The binder covered a mixed surface on its target, a HicA family addiction module toxin: a helix rich in lysine and arginine, a neighbouring strand with exposed hydrophobic side chains, and loops that offered hydrogen-bonding partners. The binder was a nanobody (VHH) of 124 residues.

Target sequence: MTKLPVVSGKDVIKALNRAGFYIHHQKGSHVTLRKKEDVKVRVVVPLHRVIKRGTLRSIIKDAGLSVEEFIELLRG

Starting nanobody: EVQLVESGGGVVQPGGSLRLSCAASGFTFSDAIMYWYRQAAGIERELIASISDDGRLMYVDSVKGRFTISRDNSENTMYLQMNSLRAEDTGLYYCTALVEVADPSSPYGAQLYWGQGTLVTVSS

Modelled complex:
């Protein structure tokens, strides 16, 4: 089982941008992203220096990605 | 202090061209992910294009082939070249930056900044 990486909120947003997500709005320390081809899909990402493992797992799931796909997007 | 200053907006005829600029200061420009958004009256802000810190580009389908995003890290400036403009391109164009927070004592690793926008009007 592939381990979750240690990443920042910016790293997550960068990876999700590569997967076709874009920042829709910000509320406090959190940004909401939507997917270009399906704007009803939304993912909330905290702008934290380190994203908690459980939060990252939820983000990846909400984005419709596997952990492996997410790691590939981090690498670019 | 972070500043994003858009310029280059104006009134053009359909089929015309405009070049928007976003002059940035107050952060390490080369580390930022940069975006262009637009907002037409009565509509939510929409992404147009992005250029990541490693130079990777993304465009929404409605502007592909007509718009070109670029950045000049030596001038701390992002650009949007807009060709073959249409009436539906009318709107307020925002420069946006996702910037790393330099202060290691901050719990936040990044901050999102928005410019004030530059108005583009395509009169039909």
């Amino acid at each position: 089982m592939t381990k979750l990486p240690v990443v920042s909120g910016k790293d997550v947003i960068k990876a999700l941008n590569r997967a076709g997500f874009y920042i829709h709005h910000q509320k406090g320390s959190h940004v909401t992203l939507r997917k270009k081809e399906d704007v009803k899909v939304r993912v909330v990402v905290p702008l934290h220096r380190v994203i908690k493992r459980g939060t990252l797992r939820s983000i990846i799931k909400d984005a419709g990605l596997s952990v492996e796909e997410f790691i590939e997007l981090l690498r670019g | 202090e972070v500043q994003l200053v858009e310029s280059g907006g104006g009134v053009v005829q359909p089929g015309g061209s405009l070049r928007l600029s976003c002059a940035a200061s107050g952060f390490t420009f080369s580390d930022a992910i940069m975006y262009w958004y637009r907002q037409a009256a009565g509509i939510e802000r929409e992404l147009i294009a992005s250029i990541s810190d490693d130079g990777r580009l993304m465009y929404v389908d409605s502007v592909k082939g007509r718009f070109t995003i670029s950045r000049d890290n030596s001038e701390n400036t992002m650009y949007l070249q807009m060709n073959s403009l249409r009436a539906e391109d009318t709107g307020l164009y925002y420069c946006t930056a996702l910037v790393e927070v330099a202060d290691p004592s901050s719990p936040y690793g990044a901050q999102l900044y928005w410019g004030q926008g530059t108005l583009v009007t395509v009169s039909s």

All structures and binding outcomes here were computed, not measured. Residues are numbered sequentially along each chain, without an antibody numbering scheme.

At the start, the nanobody's CDR1 and CDR2 loops faced K10, K14, N17 and R18 on the target helix. Its framework met the target strand at Y22, I23 and H24, and CDR3 reached from the helix to the target loop bearing L47 and R49. Each design was made from, and compared with, the working design, meaning the best one up to that point.

## Design 1: S106F

The change S106F in CDR3 left computed binding about the same, and it was not kept. Serine and phenylalanine both hydrogen-bonded to target R49 through their backbone, which suggests that the side chain mattered little. Binder E100 also lost its salt bridge to target K10, at no evident net cost.

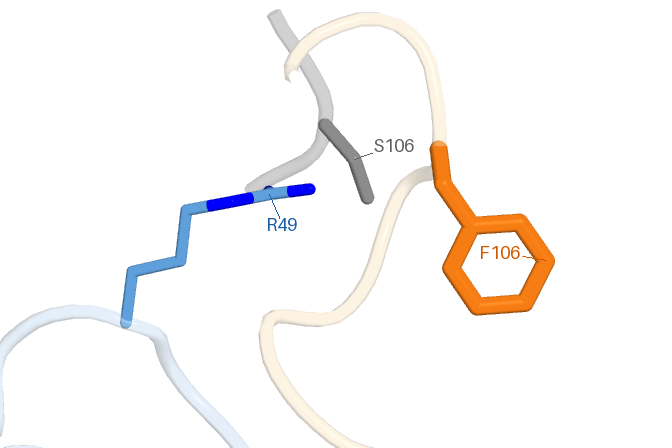
S106F beside target R49, with the old side chain in gray, the new one in orange and the target in blue. Dashes in these pictures mark polar contacts in a single prediction; some don't hold up in repeat predictions, and the text doesn't count them.

## Design 2: S106G and A110S

Pairing S106G with A110S in CDR3 made no appreciable difference to predicted binding, so the working design stood. Glycine preserved the backbone hydrogen bond to target R49. At position 110, serine only grazed target K10 and L47, as the similarly small alanine had.

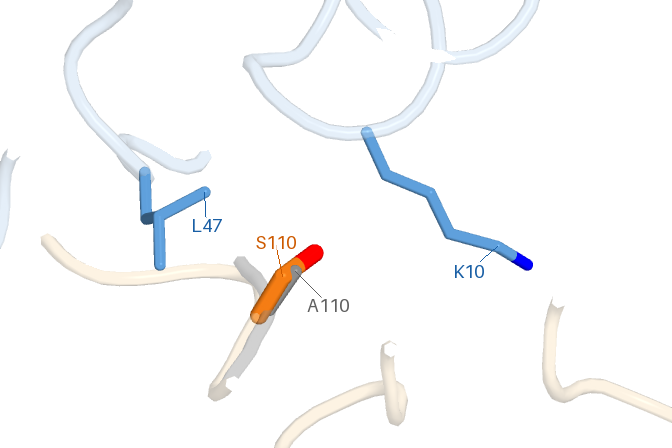
A110S with target K10 and L47.

## Design 3: G109L

G109L in CDR3 was predicted to weaken binding and was dropped. The glycine had formed a backbone-to-backbone hydrogen bond with target L47, whereas leucine lost that bond and rested against target R49. Glycine probably allowed a close approach of the two main chains that a bulky residue could not match.

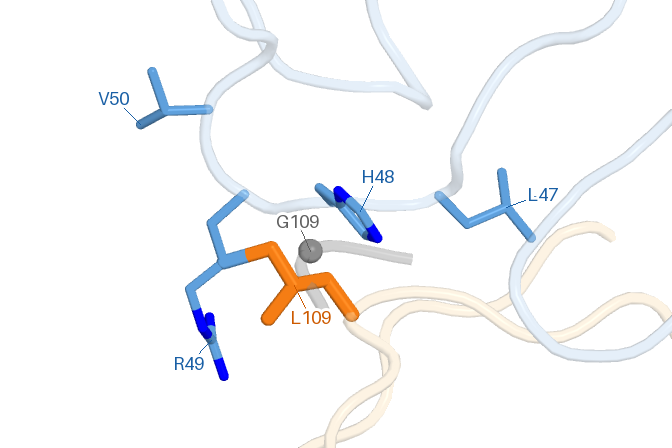
G109L with target L47, H48, R49 and V50.

## Design 4: Q111L

With Q111L in CDR3, computed binding held steady, and glutamine stayed. It had only brushed target Q26 and L47 in this comparison, and leucine only brushed L47. Such a peripheral position apparently had little to gain from a hydrophobic side chain.

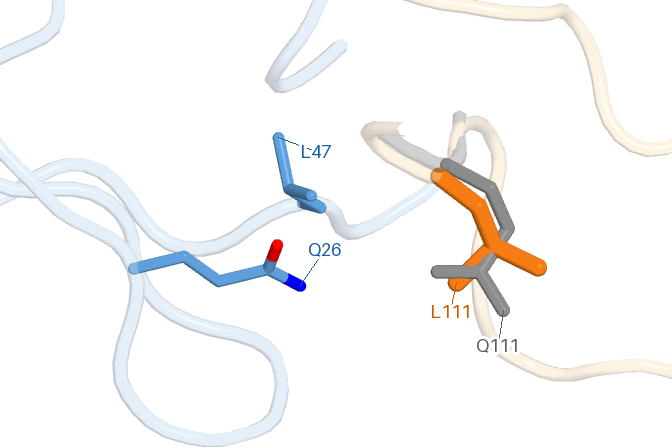
Q111L with target Q26 and L47.

## Design 5: I33L

I33L in CDR1 was predicted to strengthen binding, and it entered the working design. Both isomers packed against target K10 and K14, whose long hydrocarbon stems offer a nonpolar surface beneath their charged tips. The unchanged partners did not explain the gain, although leucine, which branches farther from the backbone, may have fitted that surface better.

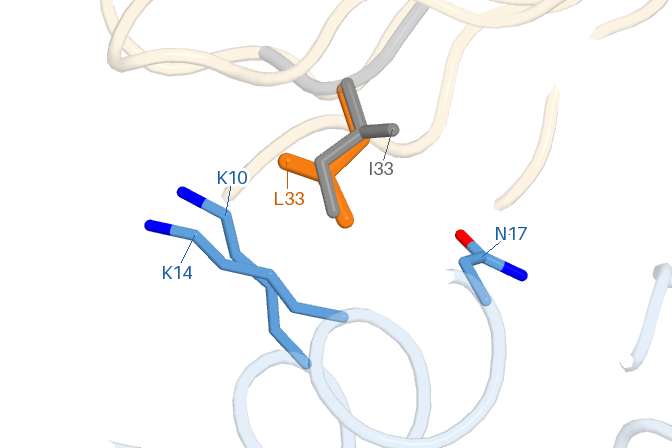
I33L with target K10, K14 and N17.

## Design 6: D53E

Computed binding went down with D53E in CDR2, and the change was set aside. Aspartate had formed salt bridges to both K10 and K14 of the target. Glutamate engaged only K14, and binder L33 lost its packing against K10. Since the charge was conserved, the extra methylene probably misplaced the carboxylate.

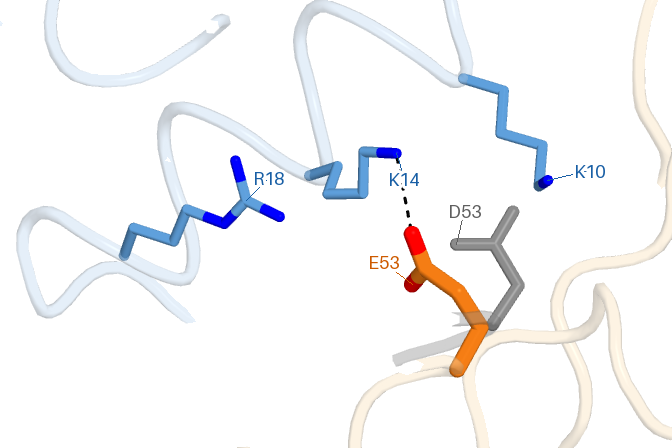
D53E with target K10, K14 and R18.

## Design 7: Y108L

The design carrying Y108L in CDR3 was predicted to bind better and became the working design. Tyrosine had lain against target S29 and H48. Leucine kept S29, exchanged H48 for target L47, and made a backbone hydrogen bond to target R49. Binder A110 also gained a main-chain hydrogen bond with target L47. The smaller aliphatic side chain may have let the two loops settle together more closely.

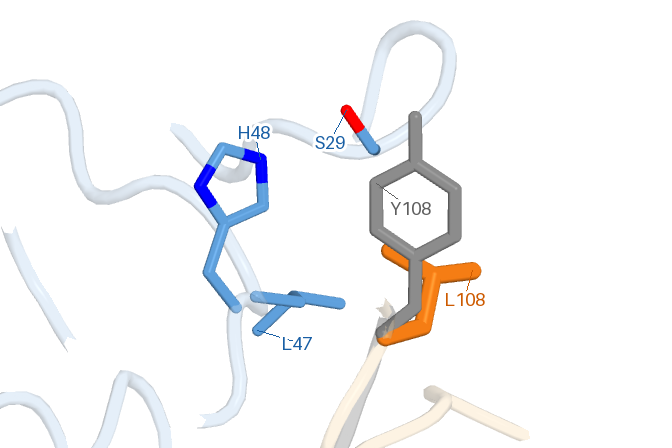
Y108L with target S29, L47 and H48.

## Design 8: D53L and D54N

Together, D53L and D54N in CDR2 were predicted to weaken binding greatly, and neither was kept. Binder D53 had paired with target K10 and K14, and D54 with target R18. Neither neutral replacement held a steady contact, and binder R56 stopped packing against target G76. Loss of negative charge opposite the basic helix was the likely cause, though this design could not apportion the damage.

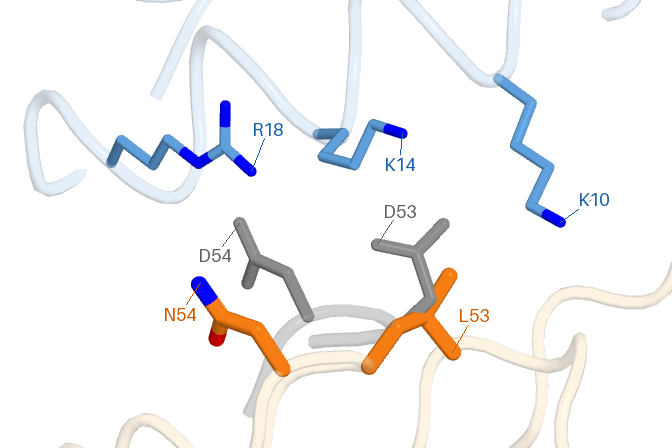
D53L and D54N with target K10, K14 and R18.

## Design 9: F29V and E100D

Computed binding went up when F29V in CDR1 was combined with E100D in CDR3, and both were carried forward. Binder position 29 had no stable target contact before or after. At position 100, aspartate packed against target K10 and formed a salt bridge with it, just as glutamate had. The contacts did not account for the gain, and neither change could be credited alone.

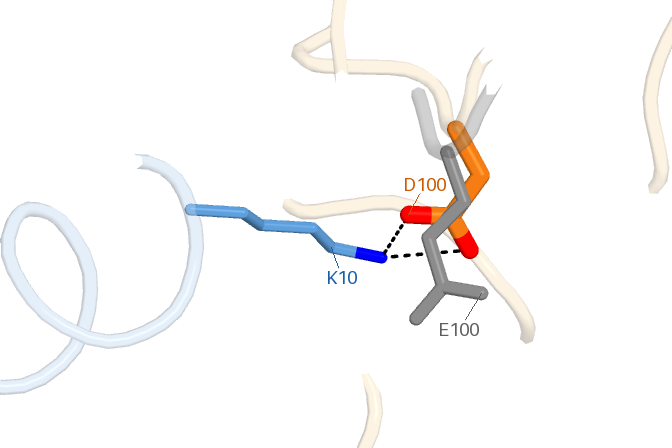
E100D with target K10.

## Design 10: S52D and V101D

S52D in CDR2 and V101D in CDR3 left predicted binding roughly level and were not adopted. Serine 52 had scarcely reached target K14, while aspartate formed a salt bridge with target R18. However, position 101 lost its backbone hydrogen bond to target R49, binder L108 lost its packing against target S29 and L47, and binder R56 no longer packed against target G76. Gains and losses may have cancelled.

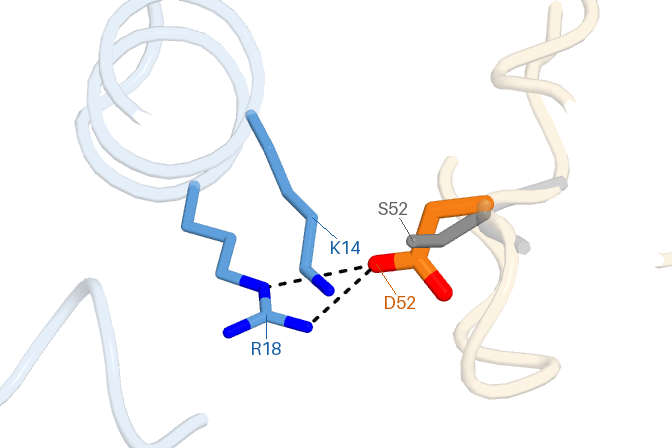
S52D with target K14 and R18.

## Design 11: P107I

P107I in CDR3 had little effect on computed binding, so proline remained. Isoleucine preserved the main-chain hydrogen bond with target R49 and added packing against target H48. As at binder position 106, the backbone seemed to supply the useful interaction.

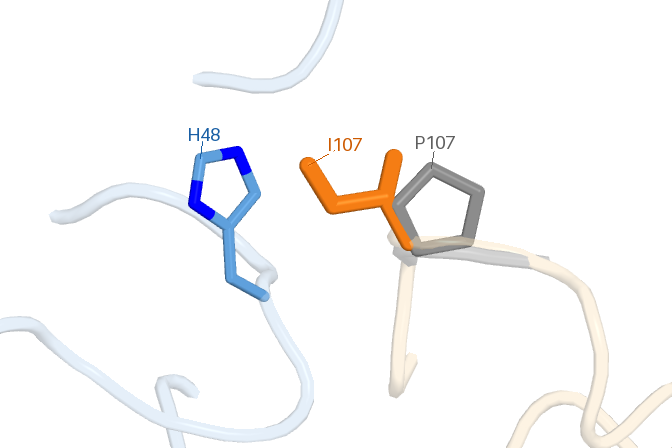
P107I with target H48.

## Design 12: L33I and L108Y

The double reversion L33I and L108Y was predicted to bind far worse, and both leucines were retained. Isoleucine still lay against target K10 and K14, while tyrosine traded target L47 for H48 again. Binder V101 lost its backbone hydrogen bond to target R49, although binder Y37 gained packing against target I23. The result agreed with designs 5 and 7, where each leucine had helped separately.

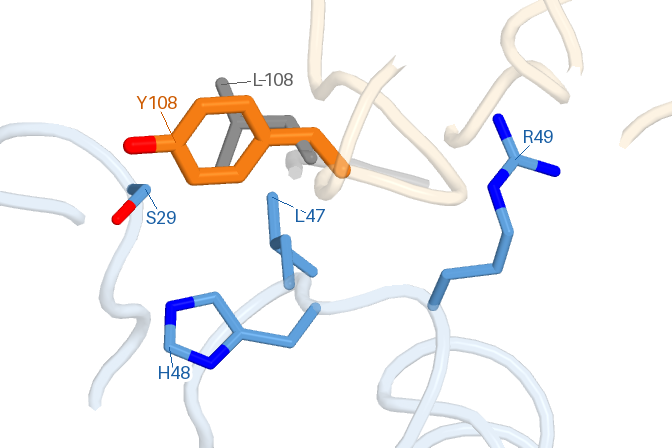
L108Y with target S29, L47, H48 and R49.

## Design 13: D31L

Predicted binding was essentially unchanged by D31L in CDR1, which was not carried forward. Either residue hydrogen-bonded to target K10 through its backbone. Unlike the CDR2 aspartates, D31 had formed no salt bridge, which may be why its charge was dispensable.

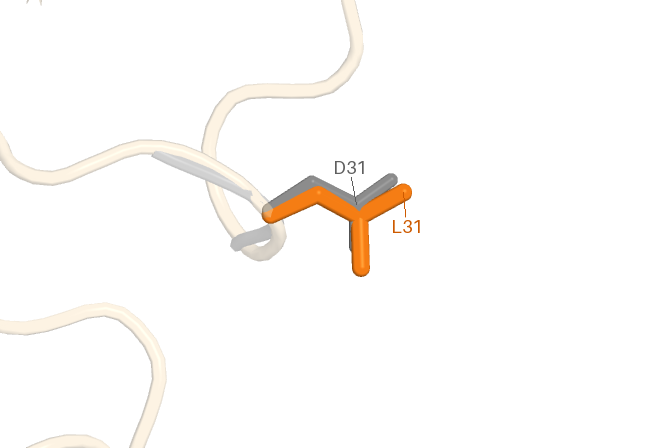
D31L, with no target residue near enough to be drawn.

## Design 14: A110D

A110D in CDR3 sent computed binding sharply down and was discarded. Alanine had made only glancing contact with target K10 and L47. Aspartate packed against K10 and hydrogen-bonded to its backbone, but binder D100 lost its packing on that lysine, and binder L108 its packing on target S29 and L47. A position that had accepted serine apparently could not take a larger, charged group without disturbing its neighbours.

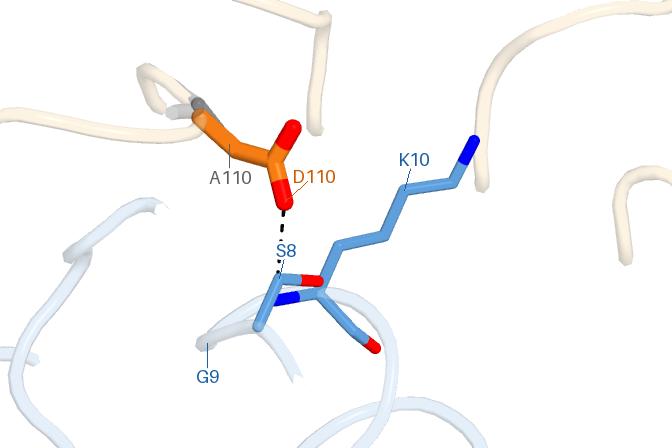
A110D with target S8, G9 and K10.

## Design 15: Y35D

Y35D in CDR1 was predicted to weaken binding severely, so tyrosine stayed. It had hydrogen-bonded to target N17 and packed against both N17 and I23, spanning helix and strand. Aspartate hardly reached I23, and binder L33 lost its packing against target K10. The short acid presumably replaced neither the ring's surface nor its reach.

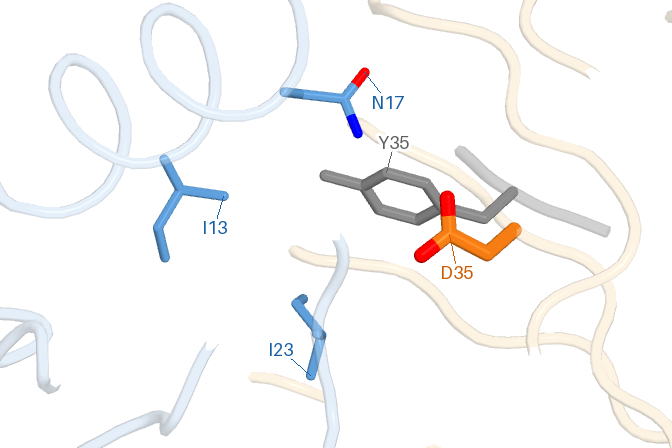
Y35D with target I13, N17 and I23.

## Design 16: L33D and Q111Y

A design combining L33D in CDR1 with Q111Y in CDR3 was predicted to bind much worse and was not kept. Aspartate 33 formed a salt bridge with target K14 but no longer packed against K10. Glutamine 111 had hydrogen-bonded to target Q26 in this working design, whereas tyrosine merely skimmed target L47.

Elsewhere, target K10 lost its hydrogen bond to binder D31 and its packing with D100, and binder Y35 stopped packing against target N17. A salt bridge gained between binder E44 and target R34 did not compensate. Placing a charge in a packing site was a plausible cause, but the two changes were not tested apart.

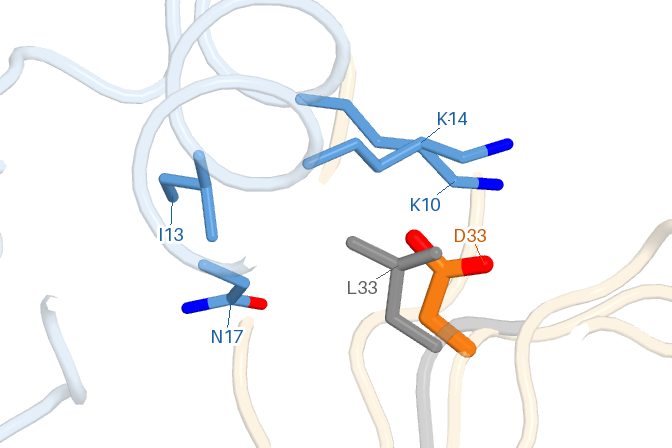
L33D with target K10, I13, K14 and N17.

## Design 17: D100L

Computed binding barely moved with D100L in CDR3, and the working design kept its aspartate. Leucine gave up the salt bridge to target K10 but still packed against that residue. Contact with the lysine's stem seemed sufficient here, even without an opposite charge.

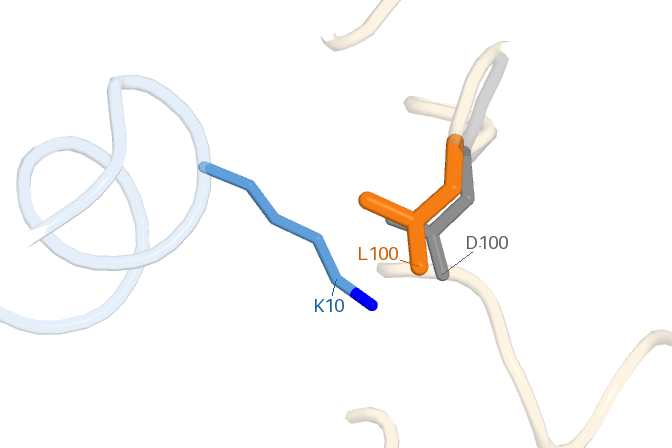
D100L with target K10.

## Design 18: L98Q

With L98Q in CDR3, computed binding fell steeply, and leucine was retained. It had packed against target K10, I13 and L47, linking the helix to the loop. Glutamine kept K10 and I13 but lost L47. Its amide was probably also costly to strip of water in such hydrophobic surroundings.

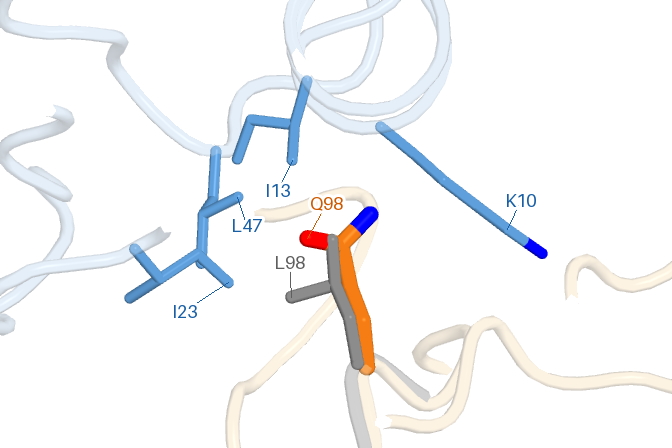
L98Q with target K10, I13, I23 and L47.

## Design 19: D54A

D54A in CDR2 was predicted to weaken binding and was left out. Aspartate had formed salt bridges with target K14 and R18, while alanine made no lasting contact, and binder R56 lost its packing against target G76. New packing of binder Y37 on target I23 and a salt bridge from binder E44 to target R34 did not make up the difference. This single change suggested that the acid at position 54 mattered in its own right.

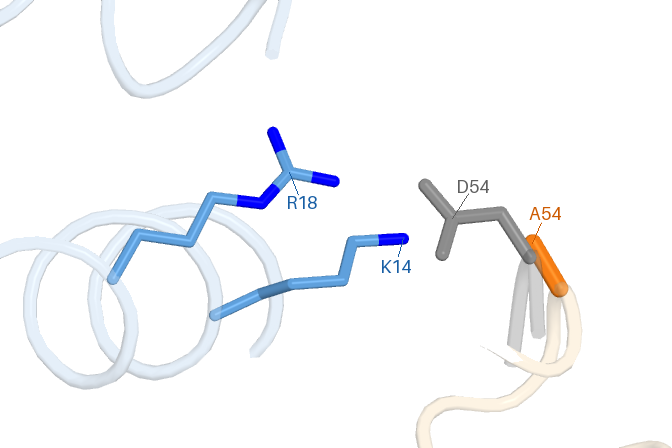
D54A with target K14 and R18.

## The final design

The best design overall was design 9, which carried F29V, I33L, E100D and Y108L. It was predicted to bind far better than the starting nanobody, and its interface was modelled with confidence.

Final nanobody: EVQLVESGGGVVQPGGSLRLSCAASGFTVSDALMYWYRQAAGIERELIASISDDGRLMYVDSVKGRFTISRDNSENTMYLQMNSLRAEDTGLYYCTALVDVADPSSPLGAQLYWGQGTLVTVSS

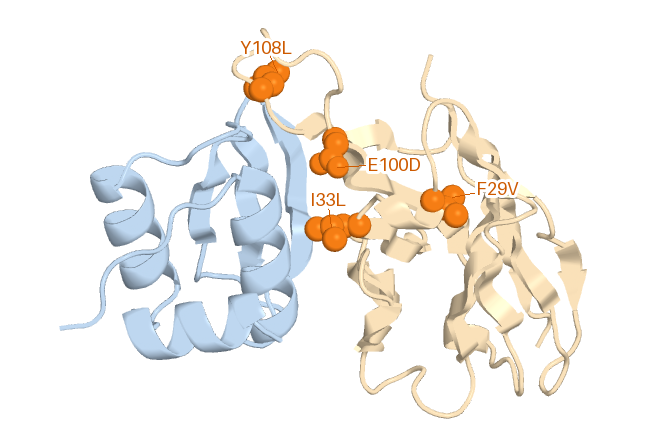
The whole final complex, with the target in pale blue, the binder in pale orange and the side chains that differ from the start as orange spheres.

## What this target wanted from a binder

Opposite the target's basic helix, the predictions favored aspartates at binder positions 53 and 54, paired with target K10, K14 and R18. Beside them, they favored nonpolar packing: leucine at 33 against the lysines, tyrosine at 35 across target N17 and I23, and leucine at 98 against target I13 and L47. Along the target loop, they preferred leucine at binder position 108 and glycine at 109, with the CDR3 backbone hydrogen-bonded to target L47 and R49.

Binder positions 31, 106 and 107, which bonded through their backbones, tolerated quite different side chains, and positions 100 and 111 accepted leucine. The predictions argued against lengthening the acid at 53, neutralizing the CDR2 acids, adding bulk at 109, or putting a polar side chain at 98. They also disfavored the designs with aspartate at 33, 35 or 110: even on this positively charged surface, an added acid was a poor trade for lost packing.